# Mutating an antibody against a HEPN domain-containing protein

The starting design is an antibody Fv whose heavy-chain and light-chain loops sit on helices and neighbouring loops of its target, a HEPN domain-containing protein from the Patescibacteria group. All structures and outcomes here come from computation, not experiment.

Target: MPYKDKSADWLFFAESDLKTAKAAFKEKIYHIVCFHCHQTMEKSFKAVLARHQRQIPKIHFLAVLFASIVPLEKPKLPEEEVLFMDRFYFPTRYPDTLPGSLPEGLPDKADAAKALEIAEKTLALIKNLLAKKKL

Starting design: VH: EVQLVESGGGLVQPGGSLRLSCAASGFTISSHRMHWVRQAPGKGLEWVGAINAYSGDTNYADSVKGRFTISADTSKNTAYLQMNSLRAEDTAVYYCAREVFRNSALYFDYWGQGTLVTVSS VL: DIQMTQSPSSLSASVGDRVTITCRASQVIARVLAWYQQKPGKAPKLLIYAASSLQSGVPSRFSGSGSGTDFTLTISSLQPEDFATYYCQQLVNDPATFGQGTKVEIK

A model of the two together, with the target as the first chain:
């Protein structure tokens, strides 16, 4: 029986998060957009780890996950975009929507639009990388 | 100015209980995860557990799980560590610390002075 | 759990010396690494966060470097007040874990 590649499951859930983020953007719920864009990237990176039969860590730091996949697939993704997106996971640790600062408040439309652009680009990039034939 | 003050340490017999307090000032604990870290005499630092004071979510080191309980009273701006079924190896200075997120990292920016817990016959 | 390994466990140095302490994580932690100073009878004090960011009020002779699994704390010119134990620490996820500490003694 052929080995089942779990990377497709991770990409399916990443796509679901991206669809949710886009729906939330239409509803102007920008902190939900940013959260689901973070989740899109997290699951995209975990799909790379799954393709390479690596243990999937219980980690939400995109910077840590990205550092783990760079040796495997070398995605052309600026580190600054990864760091930007990492800001949107940690609202559940603090009452504000952005970690580390109470004066910053909720993400605005510009933050959500940038998050969507990065998440959509990242998912497309990872899908293309994982679609390549390995000969 | 941010301050954390632990209290409630003392001498207790094995199997006993003790409750530590971490009184915070200069910030609202509901805006942070609060941590307990201990240090046995002449030894290094050991994480004990944490609480998100807003949600009430907790997590514990395996060595204390089931014996220690972390709680918070946001109206008093205070975190607590309830220690039950104490053992000699629980003898340590107990610190509380505030978690912050900056520059894509989590770390402890402020610590209290510590309170000594001695568990002996 | 992520284990943190510090080296050396102790060292003796003279005032003015350059001191280097290393820390290795058992798995990739990127830049999620802090350094703390602890003097006898006192609480730990933050020196460096995010591997290389200097905490406000910390003298510029302290610096941090590294990313991934291998990290270094450097004291460029050791001063008498730097007599202390130094700890590295990660908090990528719970539990937070610390290196075993490095005791710096002034010769």
């Amino acid at each position: 029986m052929p080995y089942k590649d779990k990377s497709a499951d991770w990409l399916f859930f990443a796509e679901s998060d991206l669809k949710t983020a886009k729906a939330a953007f239409k509803e102007k719920i920008y902190h939900i957009v940013c959260f689901h864009c973070h989740q899109t990237m997290e699951k995209s990176f975990k799909a790379v780890l799954a393709r390479h039969q690596r243990q999937i860590p219980k980690i939400h730091f995109l910077a840590v996950l990205f550092a783990s996949i760079v040796p495997l697939e070398k995605p052309k993704l600026p580190e600054e975009e990864v760091l930007f997106m990492d800001r949107f996971y940690f609202p559940t640790r603090y009452p504000d929507t952005l970690p580390g600062s109470l004066p910053e408040g909720l993400p605005d439309k510009a933050d959500a639009a940038k998050a969507l652009e990065i998440a959509e680009k990242t998912l497309a990039l990872i899908k293309n990388l994982l679609a390549k034939k390995k000969l | 100015e941010v301050q954390l003050v632990e209290s409630g340490g003392g001498l207790v017999q094995p199997g006993g209980s003790l409750r530590l307090s971490c009184a915070a000032s200069g910030f609202t604990i509901s805006s942070h995860r609060m941590h307990w870290v201990r240090q046995a005499p002449g030894k290094g630092l050991e994480w004990v557990g944490a609480i998100n004071a807003y949600s009430g979510d907790t997590n514990y080191a395996d060595s204390v799980k089931g014996r220690f309980t972390i709680s918070a009273d946001t109206s008093k701006n205070t975190a607590y560590l309830q220690m039950n079924s104490l053992r000699a190896e629980d003898t340590a200075v107990y610190y509380c610390a505030r978690e912050v997120f900056r520059n894509s990292a989590l770390y402890f920016d402020y610590w209290g002075q510590g309170t000594l817990v001695t568990v002996s016959s | 759990d992520i284990q943190m390994t510090q080296s050396p466990s102790s060292l003796s140095a003279s005032v003015g010396d350059r001191v280097t302490i290393t820390c290795r994580a058992s798995q990739v932690i990127a830049r999620v690494l802090a350094w703390y100073q602890q003097k006898p009878g006192k609480a730990p004090k933050l020196l460096i966060y995010a591997a290389s960011s200097l905490q406000s009020g910390v003298p510029s002779r302290f610096s941090g470097s590294g990313s991934g699994t291998d990290f270094t704390l450097t004291i460029s010119s050791l001063q008498p007040e730097d007599f202390a134990t130094y700890y590295c620490q990660q908090l990528v996820n719970d539990p937070a874990t610390f290196g075993q500490g490095t005791k710096v003694e002034i010769k």

Residues are numbered sequentially along each chain, not by an antibody scheme. Heavy-chain Glu99 forms a salt bridge with target Arg93 and a hydrogen bond to target Tyr94. Heavy-chain Arg33 also lies against that arginine, while heavy-chain Phe101 and Leu106 cover target Phe61 and Phe90. Light-chain Ala30, Val32 and Val92 meet a hydrophobic patch of target Ile59, Phe61, Ala63 and Val64.

Each round is compared with the parent, the best design so far.

## Round 1

What happens on mutating heavy-chain serine 31 to isoleucine and heavy-chain phenylalanine 101 to isoleucine?

Result: Predicted binding is greatly reduced, and the parent stays. The variant has no reliable placement on the target. In the parent, heavy-chain Ser31 only grazes target Tyr94 and Pro95, whereas heavy-chain Phe101, in CDR-H3, rests against target Phe61 and Phe90. Isoleucine may be a poor substitute for a flat ring among aromatic neighbours, though either mutation could be responsible.

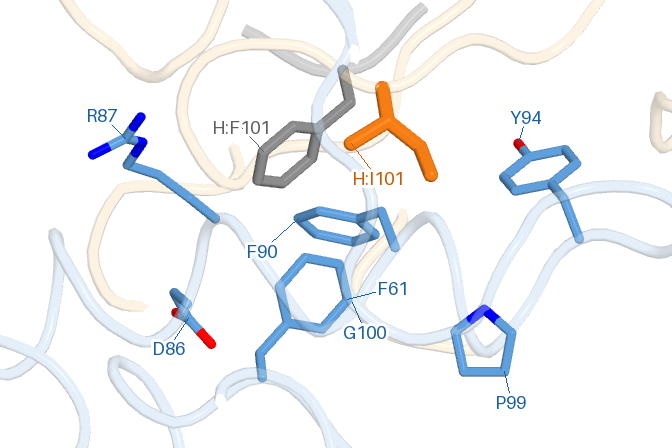
Heavy-chain phenylalanine 101 to isoleucine near target Phe61, Phe90 and Tyr94, with the old side chain gray, the new one orange and target residues blue. Throughout, dashed lines are the polar contacts of just the one model drawn; some don't hold up in repeat predictions, and the text doesn't count them.

## Round 2

How does the design respond to heavy-chain arginine 33 to glutamate with heavy-chain glutamate 99 to aspartate?

Result: It underperforms badly in silico and is dropped. No binding mode is modelled with confidence. Replacing the positive charge beside target Arg93 with a negative one looks sensible, but aspartate is shorter than glutamate and may not reach target Arg93 and Tyr94. The neighbouring acids might also repel each other.

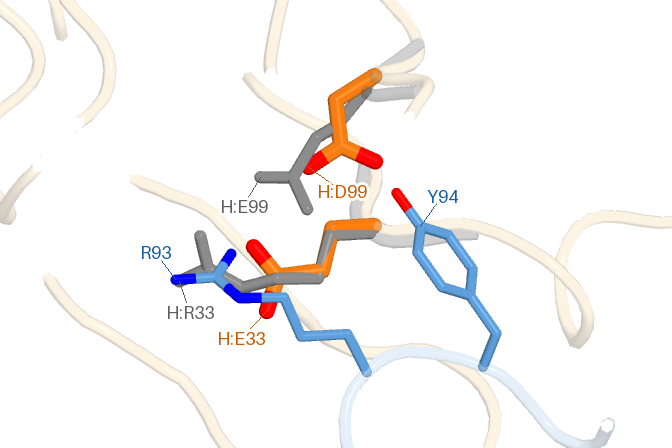
Heavy-chain arginine 33 to glutamate and glutamate 99 to aspartate, laid onto the parent's pose beside target Arg93 and Tyr94.

## Round 3

What follows from heavy-chain arginine 33 to tryptophan and light-chain valine 32 to leucine?

Result: Predicted affinity increases, and this variant becomes the parent. Heavy-chain Trp33, in CDR-H1, removes the like-charge pairing with target Arg93, lies against Arg93 and Tyr94, and hydrogen-bonds to the Arg93 backbone. An indole suits this spot, offering a broad uncharged face and a hydrogen-bond donor. Light-chain Leu32 keeps valine's contact with target Phe61 and extends to Val64. Both plausibly help, but their shares are unknown.

Elsewhere, heavy-chain Phe101 gains target Tyr89 and Pro103, and heavy-chain Ser104 gains a hydrogen bond to the target Leu83 backbone. Heavy-chain Asn52 loses its bond to the target Arg93 backbone, while heavy-chain Tyr54 and Leu106 leave target Pro95 and Phe90, respectively.

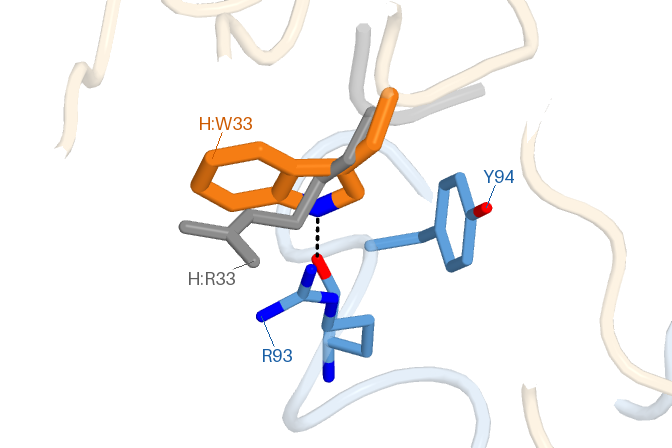
Heavy-chain arginine 33 to tryptophan beside target Arg93 and Tyr94.

## Round 4

What is the effect of heavy-chain serine 30 to lysine and light-chain isoleucine 29 to glutamine?

Result: Predicted binding is reduced, so neither is kept. Heavy-chain position 30 makes no lasting target contact with either side chain, and light-chain position 29 only brushes target Val64 before and after. The contacts do not explain the decline.

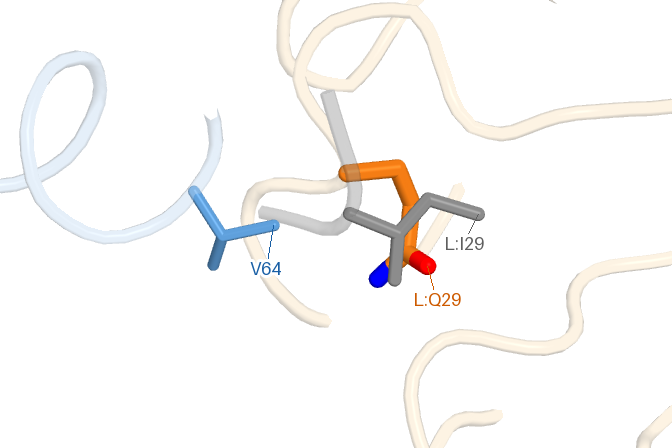
Light-chain isoleucine 29 to glutamine near target Val64.

## Round 5

How do heavy-chain glutamate 99 to tryptophan and light-chain leucine 32 to phenylalanine fare?

Result: Predicted affinity decreases sharply, leaving the parent in place. The variant cannot be positioned reliably. Tryptophan cannot replace the salt bridge from heavy-chain Glu99 to target Arg93, and it adds considerable bulk. Phenylalanine may also crowd the space beside target Phe61 and Val64 that light-chain Leu32 fills.

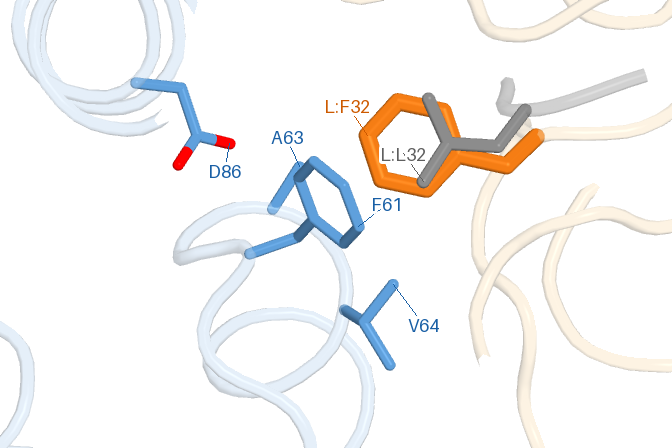
Light-chain leucine 32 to phenylalanine near target Phe61, Ala63, Val64 and Asp86.

## Round 6

What comes of heavy-chain tryptophan 33 to arginine with light-chain valine 92 to methionine?

Result: The pair underperforms by a wide margin in silico and is discarded. Its placement is uncertain. The reversion removes the indole and probably returns a positive charge to the vicinity of target Arg93. In CDR-L3, a longer, flexible methionine replaces a compact valine that fits against target Ile59 and Val64, which may add to the cost.

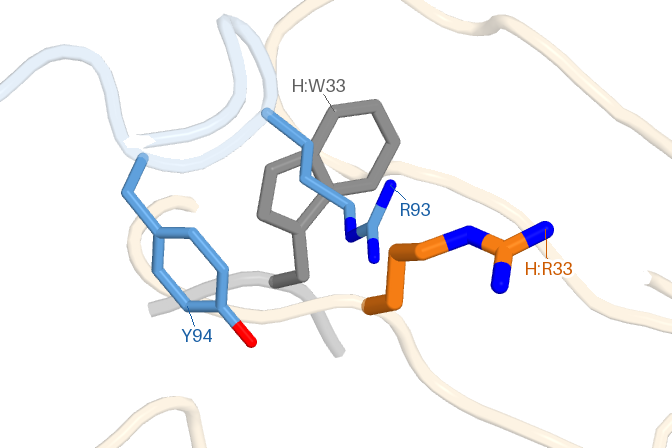
Heavy-chain tryptophan 33 to arginine beside target Arg93 and Tyr94.

## Round 7

What happens with heavy-chain tyrosine 54 to phenylalanine and heavy-chain glutamate 99 to glutamine?

Result: Predicted binding is much reduced, and the parent stands. No dependable complex emerges. Heavy-chain Tyr54, which rests against target Asp96, loses only its hydroxyl. Glutamine keeps glutamate's length but lacks the charge for a salt bridge with target Arg93. Together with rounds 2 and 5, this suggests that heavy-chain position 99 needs both reach and negative charge, although each replacement comes with a second mutation.

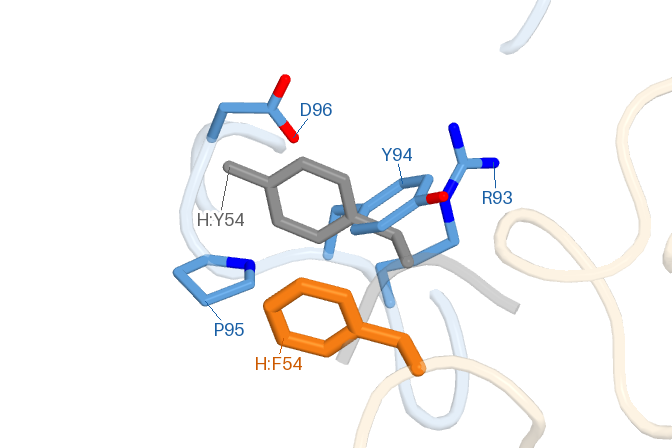
Heavy-chain tyrosine 54 to phenylalanine near target Arg93, Tyr94, Pro95 and Asp96.

## Round 8

How does the design fare with heavy-chain serine 31 to tyrosine and heavy-chain leucine 106 to isoleucine?

Result: Predicted affinity decreases, and the parent is retained. Despite its size, heavy-chain Tyr31 only skims target Tyr94, as serine does. Heavy-chain Ile106 keeps leucine's contacts with target Phe61 and Arg93 but loses Tyr89, and heavy-chain Phe101 loses target Pro103. Branching closer to the backbone may loosen the fit of CDR-H3.

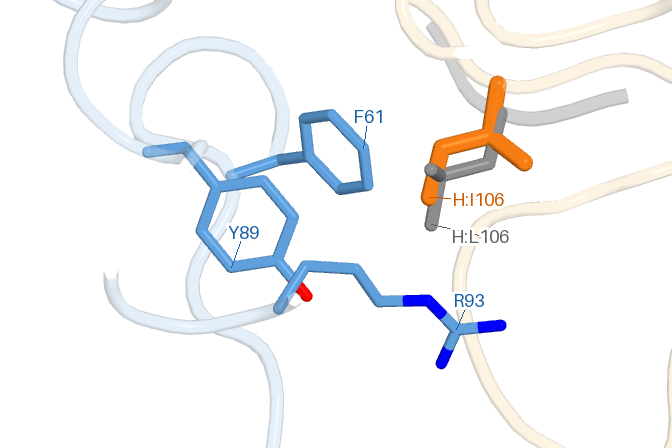
Heavy-chain leucine 106 to isoleucine near target Phe61, Tyr89 and Arg93.

## Round 9

What do heavy-chain tryptophan 33 to arginine and light-chain alanine 30 to threonine do together?

Result: Predicted binding is strongly reduced, so both are set aside. The modelled position is unreliable. Light-chain Ala30 sits against target Ala63 and Val64, where a larger, more polar threonine may fit poorly. The reversion is shared with round 6, making the loss of tryptophan a likely contributor. It may not be the whole explanation, since the starting design docks with arginine there.

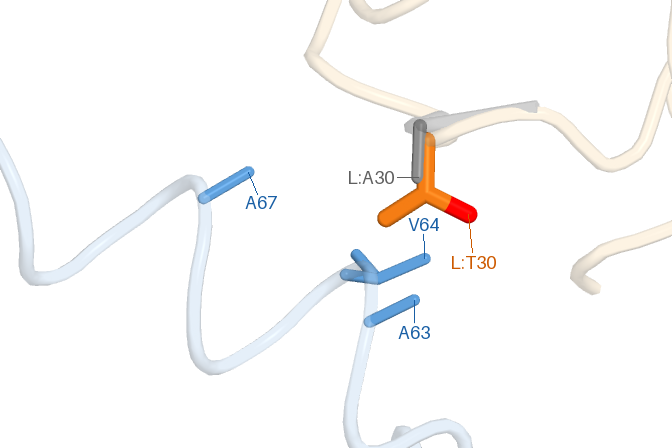
Light-chain alanine 30 to threonine, laid onto the parent's pose near target Ala63, Val64 and Ala67.

## Round 10

What results from heavy-chain valine 100 to asparagine and heavy-chain leucine 106 to phenylalanine?

Result: The variant falls far short of the parent in silico and is not kept. It lacks a trustworthy docked arrangement. Heavy-chain Val100 hardly meets target Tyr94, so asparagine might act through loop shape. Phenylalanine may be too bulky for leucine's place among target Phe61, Tyr89 and Arg93. With round 8, this hints that leucine's shape matters as well as its hydrophobicity.

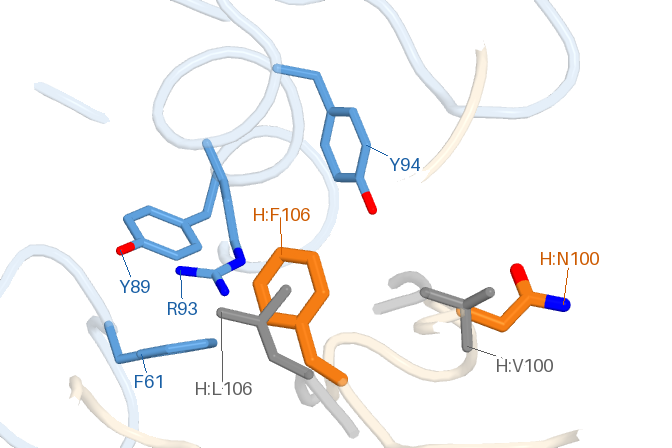
Heavy-chain valine 100 to asparagine and leucine 106 to phenylalanine near target Phe61, Tyr89, Arg93 and Tyr94.

## Round 11

What is the outcome of heavy-chain histidine 35 to isoleucine with light-chain asparagine 93 to tyrosine?

Result: Predicted affinity decreases steeply, and the parent remains. Heavy-chain Ile35 loses histidine's faint contact with target Arg93. Light-chain Tyr93 trades a hydrogen bond to the target Lys58 backbone for contact with target Ile59, which light-chain Val92 then no longer meets. Heavy-chain Phe101 and Leu106 also lose target Phe61 and Tyr89, respectively. The new ring may displace a neighbour and unsettle the wider interface.

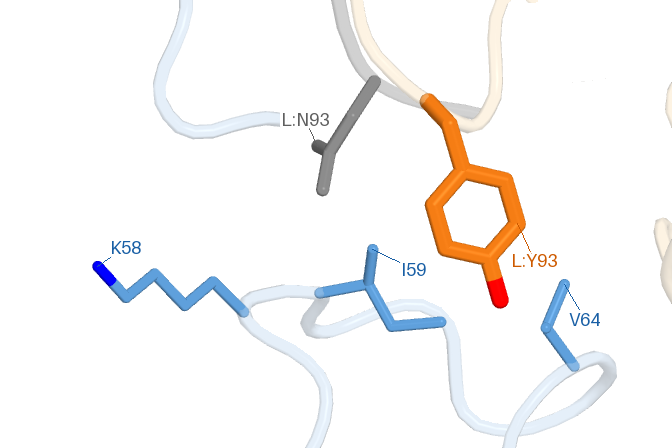
Light-chain asparagine 93 to tyrosine near target Lys58, Ile59 and Val64.

## Round 12

How do heavy-chain serine 104 to methionine and light-chain isoleucine 29 to asparagine compare with the parent?

Result: They underperform heavily in silico and are dropped. No convincing binding mode appears. Heavy-chain Ser104 nestles against target Asp86 and hydrogen-bonds to the backbone of target Leu83 and Arg87. Methionine has no hydroxyl and probably needs more room than this helix allows. Light-chain Ile29 scarcely reaches target Val64, but replacing it could disturb CDR-L1.

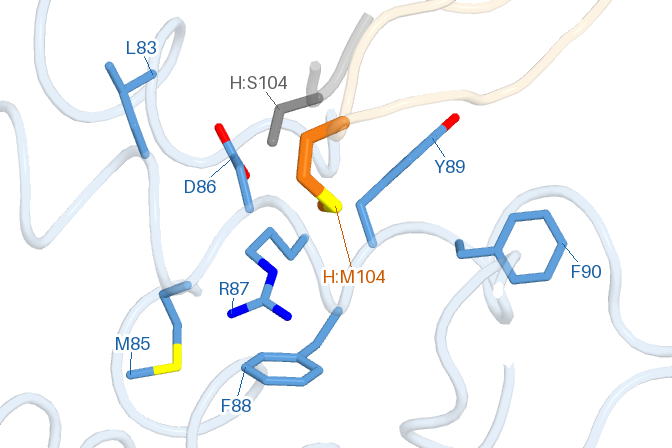
Heavy-chain serine 104 to methionine, laid onto the parent's pose near target Leu83, Asp86 and Arg87.

## Round 13

What happens on mutating light-chain isoleucine 29 to tyrosine and light-chain arginine 31 to glutamine?

Result: Predicted binding is greatly reduced, and the parent carries on. The variant's position cannot be settled. Light-chain Arg31 lies along target Leu83, which the shorter glutamine may not reach. Every variant replacing light-chain Ile29 underperforms despite that residue's marginal target contact. It may support the loop from within, though it is never mutated alone.

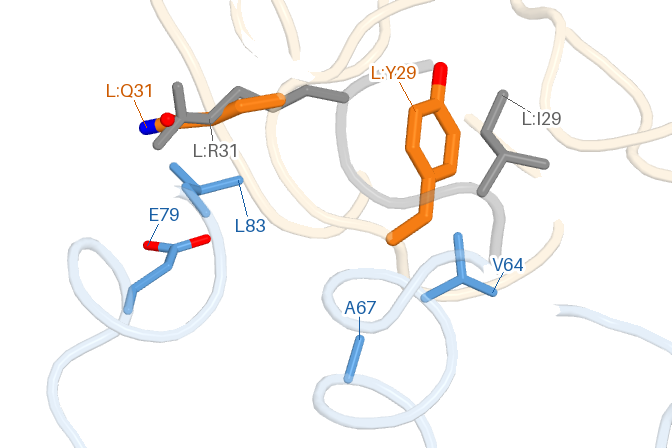
Light-chain isoleucine 29 to tyrosine and arginine 31 to glutamine near target Val64, Ala67, Glu79 and Leu83.

## Round 14

What follows from heavy-chain asparagine 52 to tyrosine and light-chain leucine 91 to phenylalanine?

Result: The variant outperforms the parent in silico, and both mutations are kept. Heavy-chain Asn52, in CDR-H2, only brushes target Arg93 to Asp96. Tyrosine lies against the loop residues Tyr94, Pro95 and Asp96 and hydrogen-bonds to Asp96. Light-chain Leu91 grazes target Phe61 and Arg93, whereas phenylalanine settles against Arg93. Both rings appear to fill underused space, and neither can be credited alone.

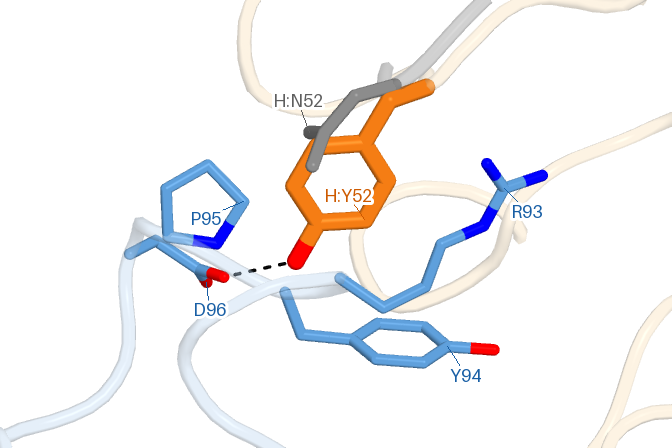
Heavy-chain asparagine 52 to tyrosine beside target Arg93, Tyr94, Pro95 and Asp96.

## What the target wants

The best design carries heavy-chain Trp33 and Tyr52 with light-chain Leu32 and Phe91. It far outperforms the starting design in silico, although its predicted interface is only moderately confident.

Final design: VH: EVQLVESGGGLVQPGGSLRLSCAASGFTISSHWMHWVRQAPGKGLEWVGAIYAYSGDTNYADSVKGRFTISADTSKNTAYLQMNSLRAEDTAVYYCAREVFRNSALYFDYWGQGTLVTVSS VL: DIQMTQSPSSLSASVGDRVTITCRASQVIARLLAWYQQKPGKAPKLLIYAASSLQSGVPSRFSGSGSGTDFTLTISSLQPEDFATYYCQQFVNDPATFGQGTKVEIK

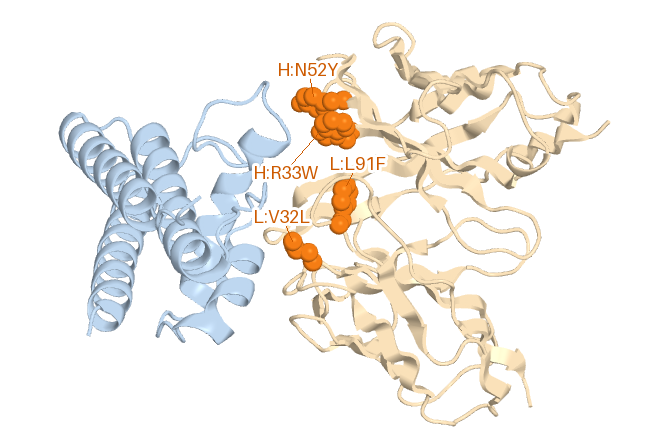
The final complex, with the target pale blue, the binder pale orange and side chains that differ from the start as orange spheres.

The predictions favor surrounding target Arg93 with acids and aromatic rings. Heavy-chain Glu99 and light-chain Asp94 form salt bridges with it, while heavy-chain Trp33 and light-chain Phe91 lie against it. The adjoining target loop, Tyr94 to Asp96, suits a ring that can also hydrogen-bond, as heavy-chain Tyr52 does.

The modelled interface also favors an aromatic heavy-chain Phe101 and an aliphatic Leu106 against target Phe61 and Tyr89, and a small, polar heavy-chain Ser104 against the helix backbone. Modest hydrophobic side chains at light-chain positions 30, 32 and 92 cover target Ile59, Phe61, Ala63 and Val64.

With the caveat that all mutations come in pairs, the predictions argue against a positive charge at heavy-chain position 33, shortening or neutralizing heavy-chain Glu99, and replacing light-chain Ile29. They also discourage extra bulk where the fit is already close, as at heavy-chain positions 104 and 106.